# Minibinder mutations against an SRPBCC family protein

The target is an SRPBCC family protein from a Dehalococcoidia bacterium.

Target sequence: MSKFSVSLEVDKPIQHCWDILMDESRMAEWAIGFQSIETIEGEPMTVGSKHRLVFEERGKELVFIETVKVIDPPREFTFDLDHEVMNSTVSMTIESVGAERTLLSSHTEGRPTKLLLKIIMPFMVPQMKRRQFQQLENLKAIMEAS

Starting binder: SLEEAKSIYNFSQIYFEERLEELKRRMDRDPDARREYFRLRRKYRHFTFILEAEIERERRRERRRQ

Modelled complex:
């Protein structure tokens, strides 16, 4: 199992940041490679619901099954992202650090399902962390622009 | 299986190729980006070599079962 965390501050109040984070209609603005999200089980954005997420990178499609684990407004959104070769748990947390300042954090735990990916996982973690930080920067930009 | 090895390839490539392209765009004007580009490219080539070897191993295993 591999773990990493990234965080940054957003110059906006916590509720504003939460509302944008949880707005599925804006995912294409911050989630790199995002193509579509479709509810396949349960009600959208409820604990236990499942969604099919489709991403595209360099002509290659990636499909994840998201399972919502925690929704604790305005502080935490935790979900599983399951792929054929990797099961991940992602926890997005938001903390007020001032009236107009919010700490936005992401913690990821990745569990490879195949031995070969387990072996190479330590080499991937720095790049996975870089990509997640870029997504937080994208979120910050749209949170601060609105 | 061969499909599993391909899926590992597809899953992993997104974390390297975007970064390599970014560094490549900057490396002519930024010596630090140039050093990092060649460092990361070497790691990525080693990584893909391991995956390609596993793909060939799975192809041999599949042929023996047929």
């Amino acid at each position: 199992m591999s773990k990493f965390s990234v965080s940054l501050e957003v110059d906006k109040p916590i509720q504003h940041c939460w509302d944008i984070l949880m707005d599925e209609s804006r995912m294409a603005e911050w989630a790199i490679g995002f193509q579509s999200i479709e509810t396949i089980e349960g009600e959208p954005m409820t604990v236990g619901s499942k969604h099919r997420l489709v991403f595209e990178e360099r002509g290659k499609e990636l499909v994840f099954i998201e399972t919502v684990k925690v929704i604790d407004p305005p502080r935490e959104f935790t979900f599983d992202l399951d792929h054929e070769v990797m099961n991940s748990t992602v926890s997005m947390t938001i903390e007020s650090v001032g009236a107009e300042r919010t700490l936005l954090s992401s913690h990821t735990e990745g569990r490879p399902t195949k031995l070969l990916l387990k072996i190479i996982m330590p080499f991937m973690v720095p790049q996975m962390k870089r990509r997640q930080f870029q997504q937080l920067e994208n979120l910050k930009a749209i949170m601060e622009a609105s | 299986s061969l499909e599993e090895a391909k899926s590992i390839y597809n899953f992993s490539q997104i974390y390297f190729e975007e970064r390599l392209e970014e560094l490549k765009r900057r490396m002519d004007r930024d010596p630090d980006a140039r050093r990092e580009y060649f460092r990361l490219r070497r790691k990525y080539r080693h990584f893909t070599f391991i995956l390609e070897a596993e793909i060939e191993r799975e192809r041999r295993r599949e042929r023996r079962r047929q």

All structures and binding effects here are computed, not measured.

## I8L+I50V

It seems that I8L+I50V, placed in the starting binder, is unfavorable to predicted binding. Binder Ile8 in helix 1 rests against target Val85, Lys114, Leu116 and Leu117, while binder Ile50 in helix 2 only grazes Leu116. The variant cannot be placed reliably on the target, and neither mutation can be blamed alone.

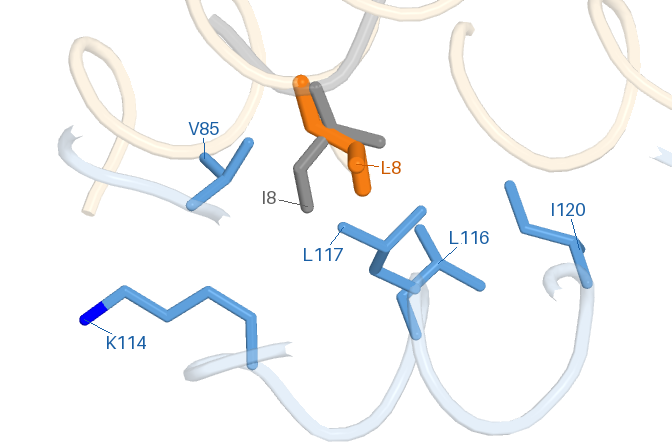
I8L near target Val85, Lys114, Leu116 and Leu117, with the old side chain gray, the new one orange and target residues blue. Dashes in these pictures mark polar contacts in a single prediction; only those that persist from model to model count as bonds in the text.

## F11Y+R19E

Introduced into the starting binder, F11Y+R19E is a neutral change for modelled binding. In helix 1, Tyr11 keeps the phenylalanine's contacts with target Phe64, His83, Val85, Met86 and Met124. Binder Glu19 replaces a positive charge beside target Arg130 with a salt bridge, yet the pair brings no net gain and is dropped.

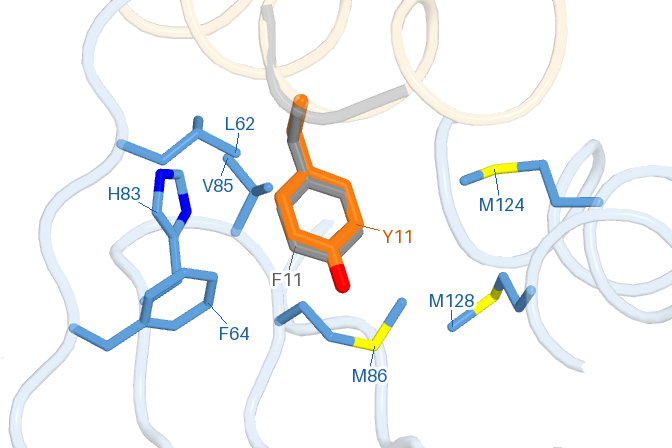
F11Y with target Phe64, His83, Val85, Met86 and Met124.

## N10D

Set against the starting binder, the N10D variant is indistinguishable in computed binding. Asn10 in helix 1 brushes target Lys60 and Leu62, whereas aspartate forms a salt bridge with Lys60. The cost of pulling water away from both charges may offset their attraction. The binder keeps Asn10.

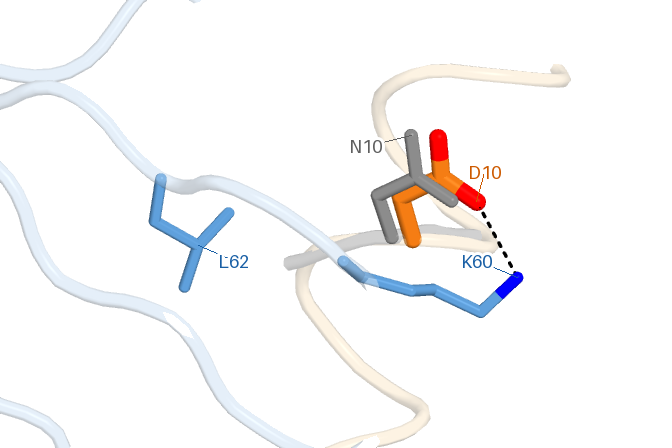
N10D beside target Lys60 and Leu62.

## F11Y

With F11Y alone, predicted binding stays where it was. The ring retains its largely hydrophobic neighbors and also reaches target Leu117. The added hydroxyl appears tolerated without being useful, so the starting binder remains the best design so far.

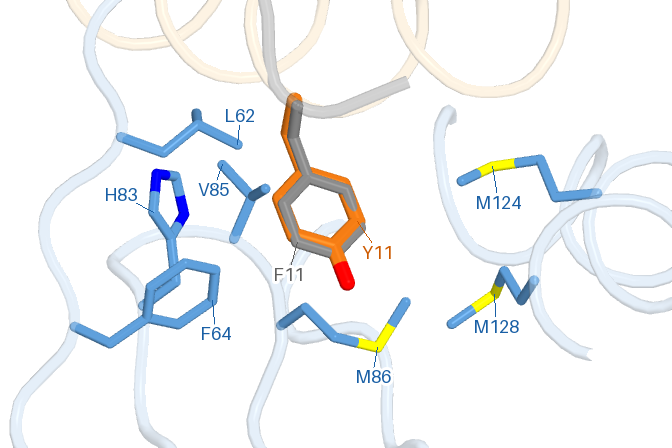
F11Y among target Leu62, Phe64, His83 and Met124.

## E4D+E18R

Modelled binding under E4D+E18R is preserved. In helix 1, Asp4 keeps the glutamate's salt bridge to target Lys114 but lies near the like charge of target Glu84. Binder Glu18 pairs with target Arg131 while sitting close to target Glu57; arginine instead pairs with Glu57 and touches target Ile32. These mixed surroundings may accommodate either charge. Neither mutation is kept.

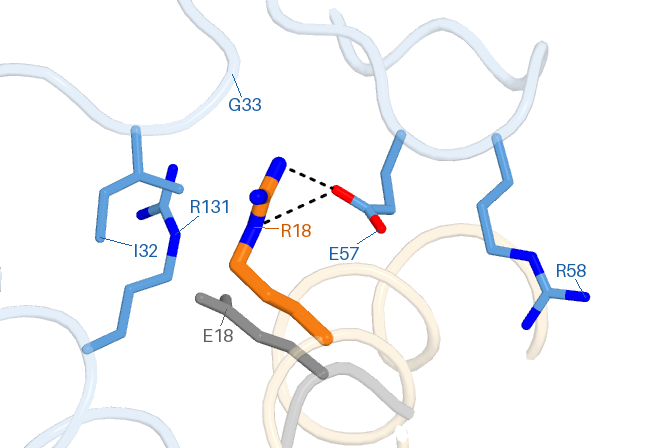
E18R with target Ile32, Glu57 and Arg131.

## Y15D+R45D

Y15D+R45D appears unfavorable to predicted binding and is discarded. Tyr15 in helix 1 lies against target Met124, Gln127, Met128 and Arg131, whereas binder Arg45 in helix 2 has no stable contact. The variant has no dependable bound structure. Putting a short, charged side chain beside the methionines is the likelier cause, though this pair does not isolate it.

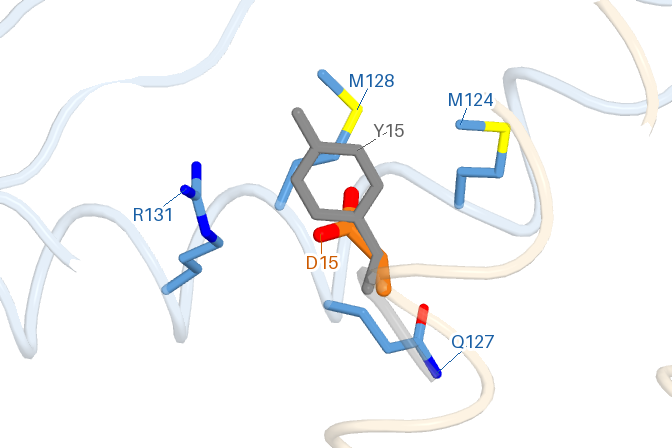
Y15D with target Met124, Gln127, Met128 and Arg131.

## E18I+L51Q

In the starting binder, E18I+L51Q is expected to be neutral for binding. Binder Ile18 gives up the salt bridge to target Arg131 but touches target Glu57 without repulsion, perhaps an even trade. In helix 2, Gln51 contacts target Ile120 where leucine contacted target Leu116. The pair is not carried forward.

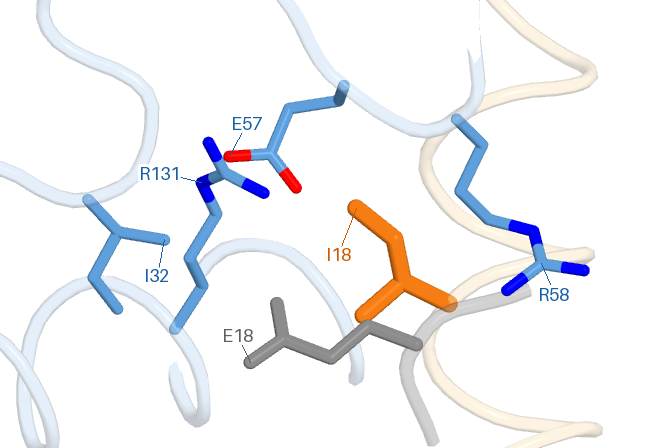
E18I near target Glu57, Arg58 and Arg131.

## Y15F+E18D

The Y15F+E18D variant roughly matches the starting binder in computed binding and is set aside. Binder Phe15 keeps the tyrosine's contacts, suggesting that the ring matters more than the hydroxyl. Binder Asp18 remains near target Glu57, while its salt bridge moves from target Arg131 to Arg58.

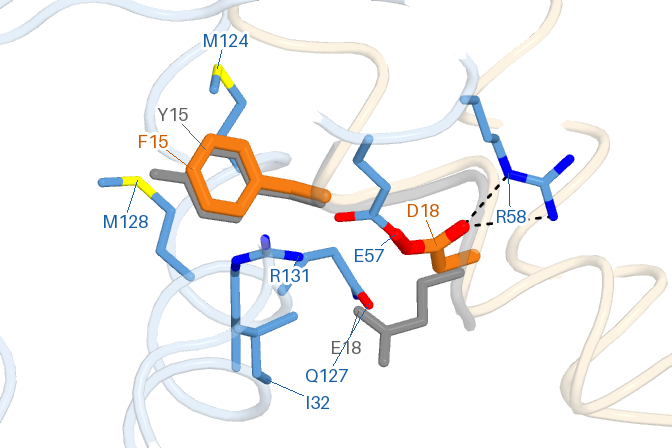
Y15F+E18D with target Glu57, Arg58, Met124, Met128 and Arg131.

## E22Y+L51I

When it comes to E22Y+L51I, predicted binding gets better. Glu22 in helix 1 has no lasting target contact, but tyrosine reaches target Arg130, which binder Arg19 stops touching. Binder Ile51 meets target Leu116 as leucine did, and binder Asn10 settles against target Lys60. An aromatic ring against arginine plausibly helps, although the two effects are not separated. This becomes the best design so far.

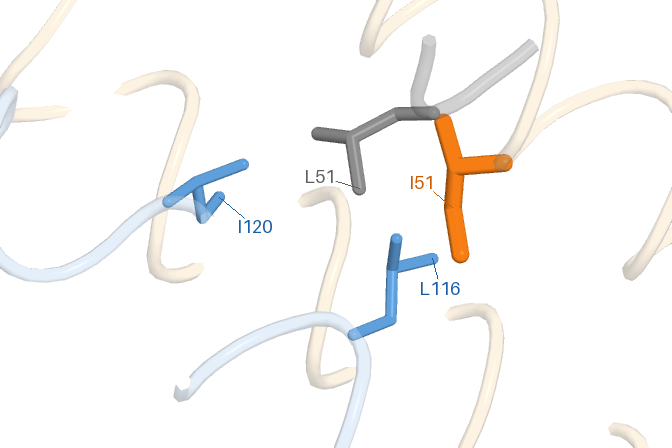
L51I beside target Leu116 and Ile120.

## L40V

Under L40V, modelled binding holds at the level of the best design so far. Leu40 in helix 2 only skims target Phe123, so the shorter valine probably forfeits little by losing touch. Binder Tyr22 gains a hydrogen bond to target Arg130, without overall benefit. The binder keeps Leu40.

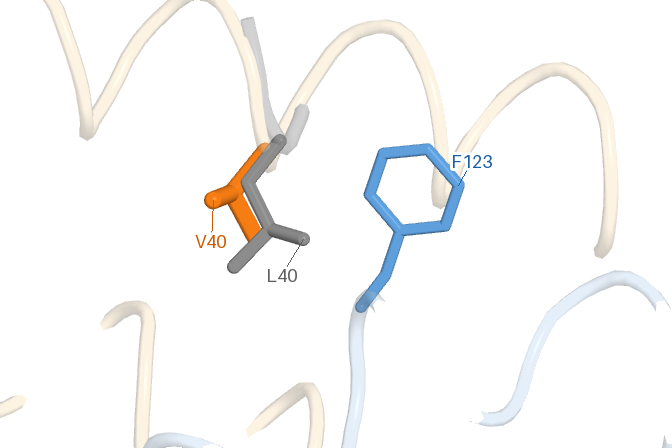
L40V near target Phe123.

## S7Q+F11V

Placed in the best design so far, S7Q+F11V seems inconsequential for predicted binding. Ser7 in helix 1 hydrogen-bonds to target Glu84; glutamine bonds to target His83 instead and touches Val85. Binder Val11 barely reaches the patch that phenylalanine covered. Either the ring is dispensable or the glutamine compensates for it. Neither mutation is adopted.

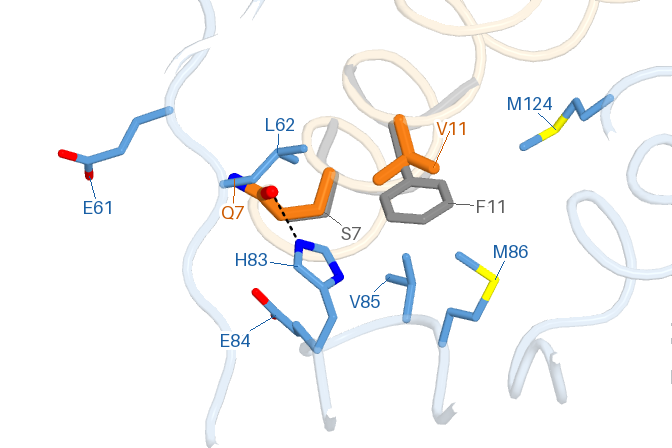
S7Q+F11V with target His83, Glu84, Val85 and Met124.

## S7R+Y22W

S7R+Y22W is a setback for computed binding and is dropped. Binder Arg7 turns the serine's hydrogen bond with target Glu84 into a salt bridge, and binder Trp22 lies against target Arg130 as tyrosine did. These contacts do not explain the loss.

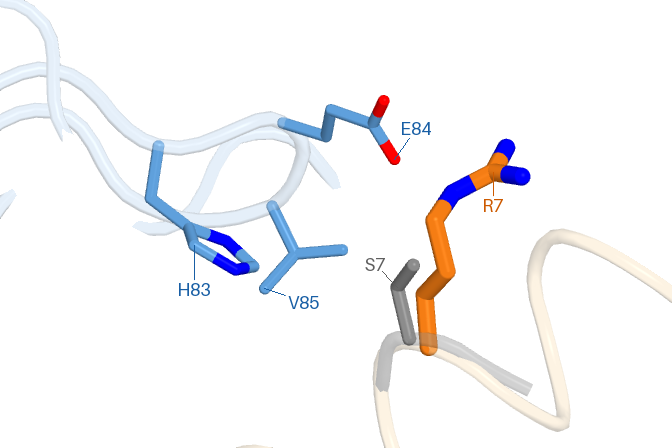
S7R beside target His83, Glu84 and Val85.

## I8V+F11L

Set against the best design so far, the I8V+F11L variant is far superior in predicted binding. Binder Val8 keeps the isoleucine's contacts with target Val85, Lys114 and Leu117 and adds Leu116. Of the phenylalanine's target partners, binder Leu11 retains only His83, while binder Glu4 and Ser7 now touch target Val85. Smaller side chains may let helix 1 seat more closely, but neither mutation can take the credit alone. Both are carried forward.

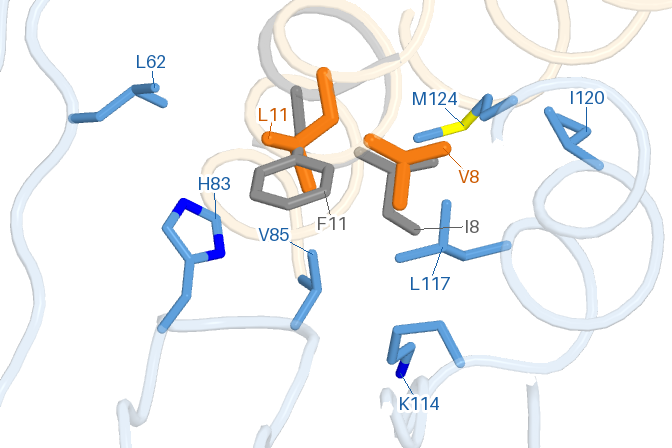
I8V+F11L with target His83, Val85, Lys114 and Leu117.

## I14V+I51V

With I14V+I51V, modelled binding gets much worse. Ile14 in helix 1 lies against target Glu57, Lys60 and Leu62, and valine loses Leu62. Binder Ile51 contacts target Leu116 and Ile120, whereas valine scarcely reaches Leu116. Thinner packing on both helices may explain the drop, even though binder Leu11 picks up Leu62. The pair is rejected.

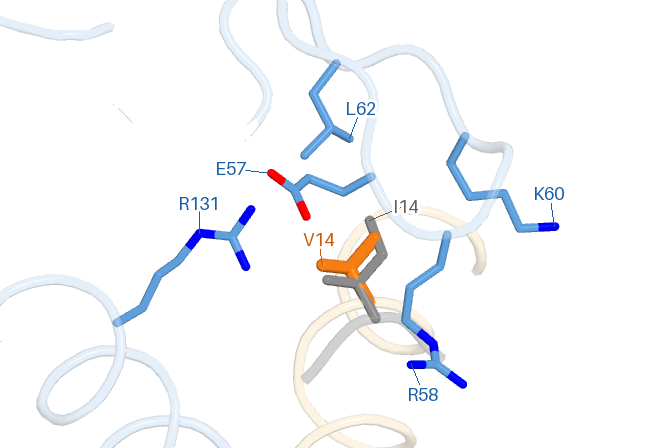
I14V with target Glu57, Lys60 and Leu62.

## I51T

Predicted binding under I51T is improved, and the mutation is kept. Binder Thr51 holds on to target Leu116 but releases target Ile120, which binder Ser12 now touches. A large hydrophobic residue therefore seems unnecessary here. Because threonine and valine are similar in size, this hints that I14V drove the preceding loss, though the hydroxyl could also make the difference.

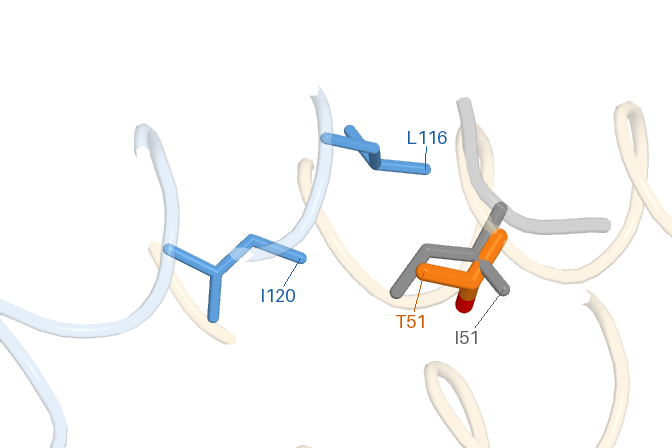
I51T beside target Leu116 and Ile120.

## Y15K+E18S

In the best design so far, Y15K+E18S appears highly unfavorable to computed binding and is not kept. The binder loses both the ring lying against target Met124, Gln127 and Met128 and the glutamate bonding to target Gln127 and Arg131. No reliable bound arrangement emerges. Earlier variants tolerate changes at position 18, so suspicion falls on the missing ring.

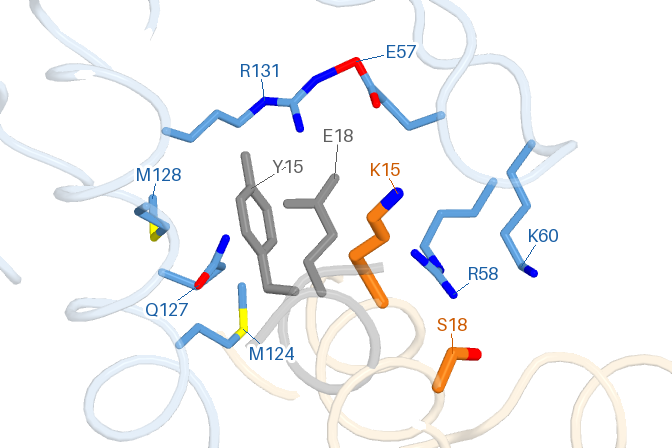
Y15K+E18S laid onto the earlier design's pose, with target Met124, Gln127, Met128 and Arg131.

## Y15S

Introduced alone, Y15S is a large setback for predicted binding and is discarded. Serine is probably too small and polar to cover target Met124, Gln127 and Met128 as tyrosine does, and the binder's placement becomes uncertain. Here the loss traces to position 15 itself.

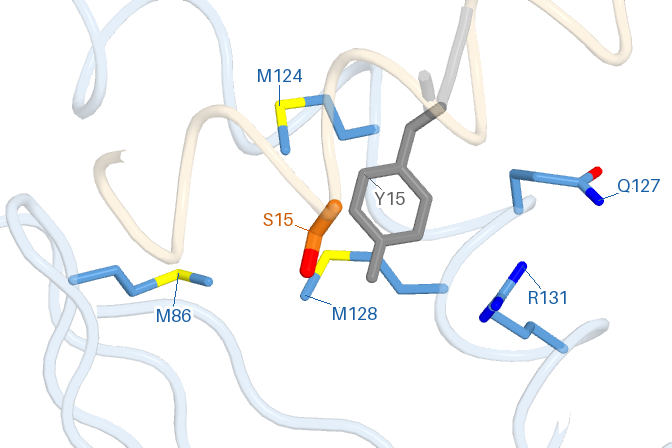
Y15S laid onto the earlier design's pose, with target Met124, Gln127 and Met128.

## Final design: I8V+F11L+E22Y+L51T

The best design overall carries I8V+F11L+E22Y+L51T and is predicted to bind far better than the starting binder, with a confidently modelled interface.

Final binder: SLEEAKSVYNLSQIYFEERLEYLKRRMDRDPDARREYFRLRRKYRHFTFITEAEIERERRRERRRQ

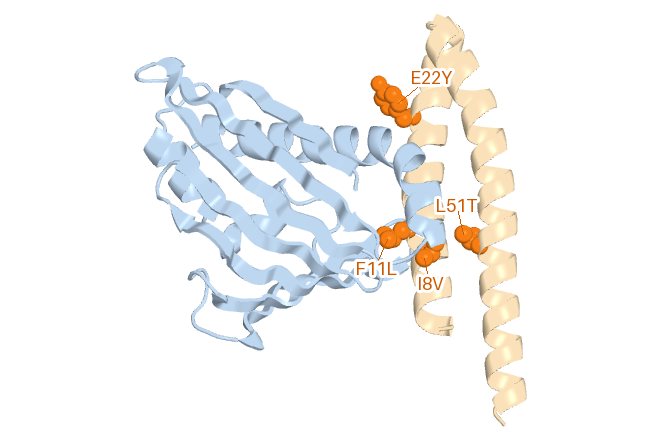
The final complex, with the target pale blue, the binder pale orange and side chains that differ from the start as orange spheres.

The predictions favor an interface carried mainly by binder helix 1, with an aromatic ring at position 15 against target Met124, Gln127 and Met128. They favor Val8 and Leu11 together, near target Val85 and His83, and probably an isoleucine at position 14 to reach target Leu62. Binder Tyr22 against target Arg130 may also contribute. On helix 2, Phe47 covers target Ile119, Ile120 and Phe123, though it is untested, and threonine is preferred to isoleucine at position 51.

Binder Glu4 forms a salt bridge with target Lys114, binder Glu17 and Glu21 with target Arg58, and binder Glu18 with target Arg131, but no variant that introduces a new salt bridge improves predicted binding. Above all, the predictions argue against small polar or charged residues at position 15. They also disfavor I14V+I51V strongly, and I8L+I50V and S7R+Y22W to a lesser degree.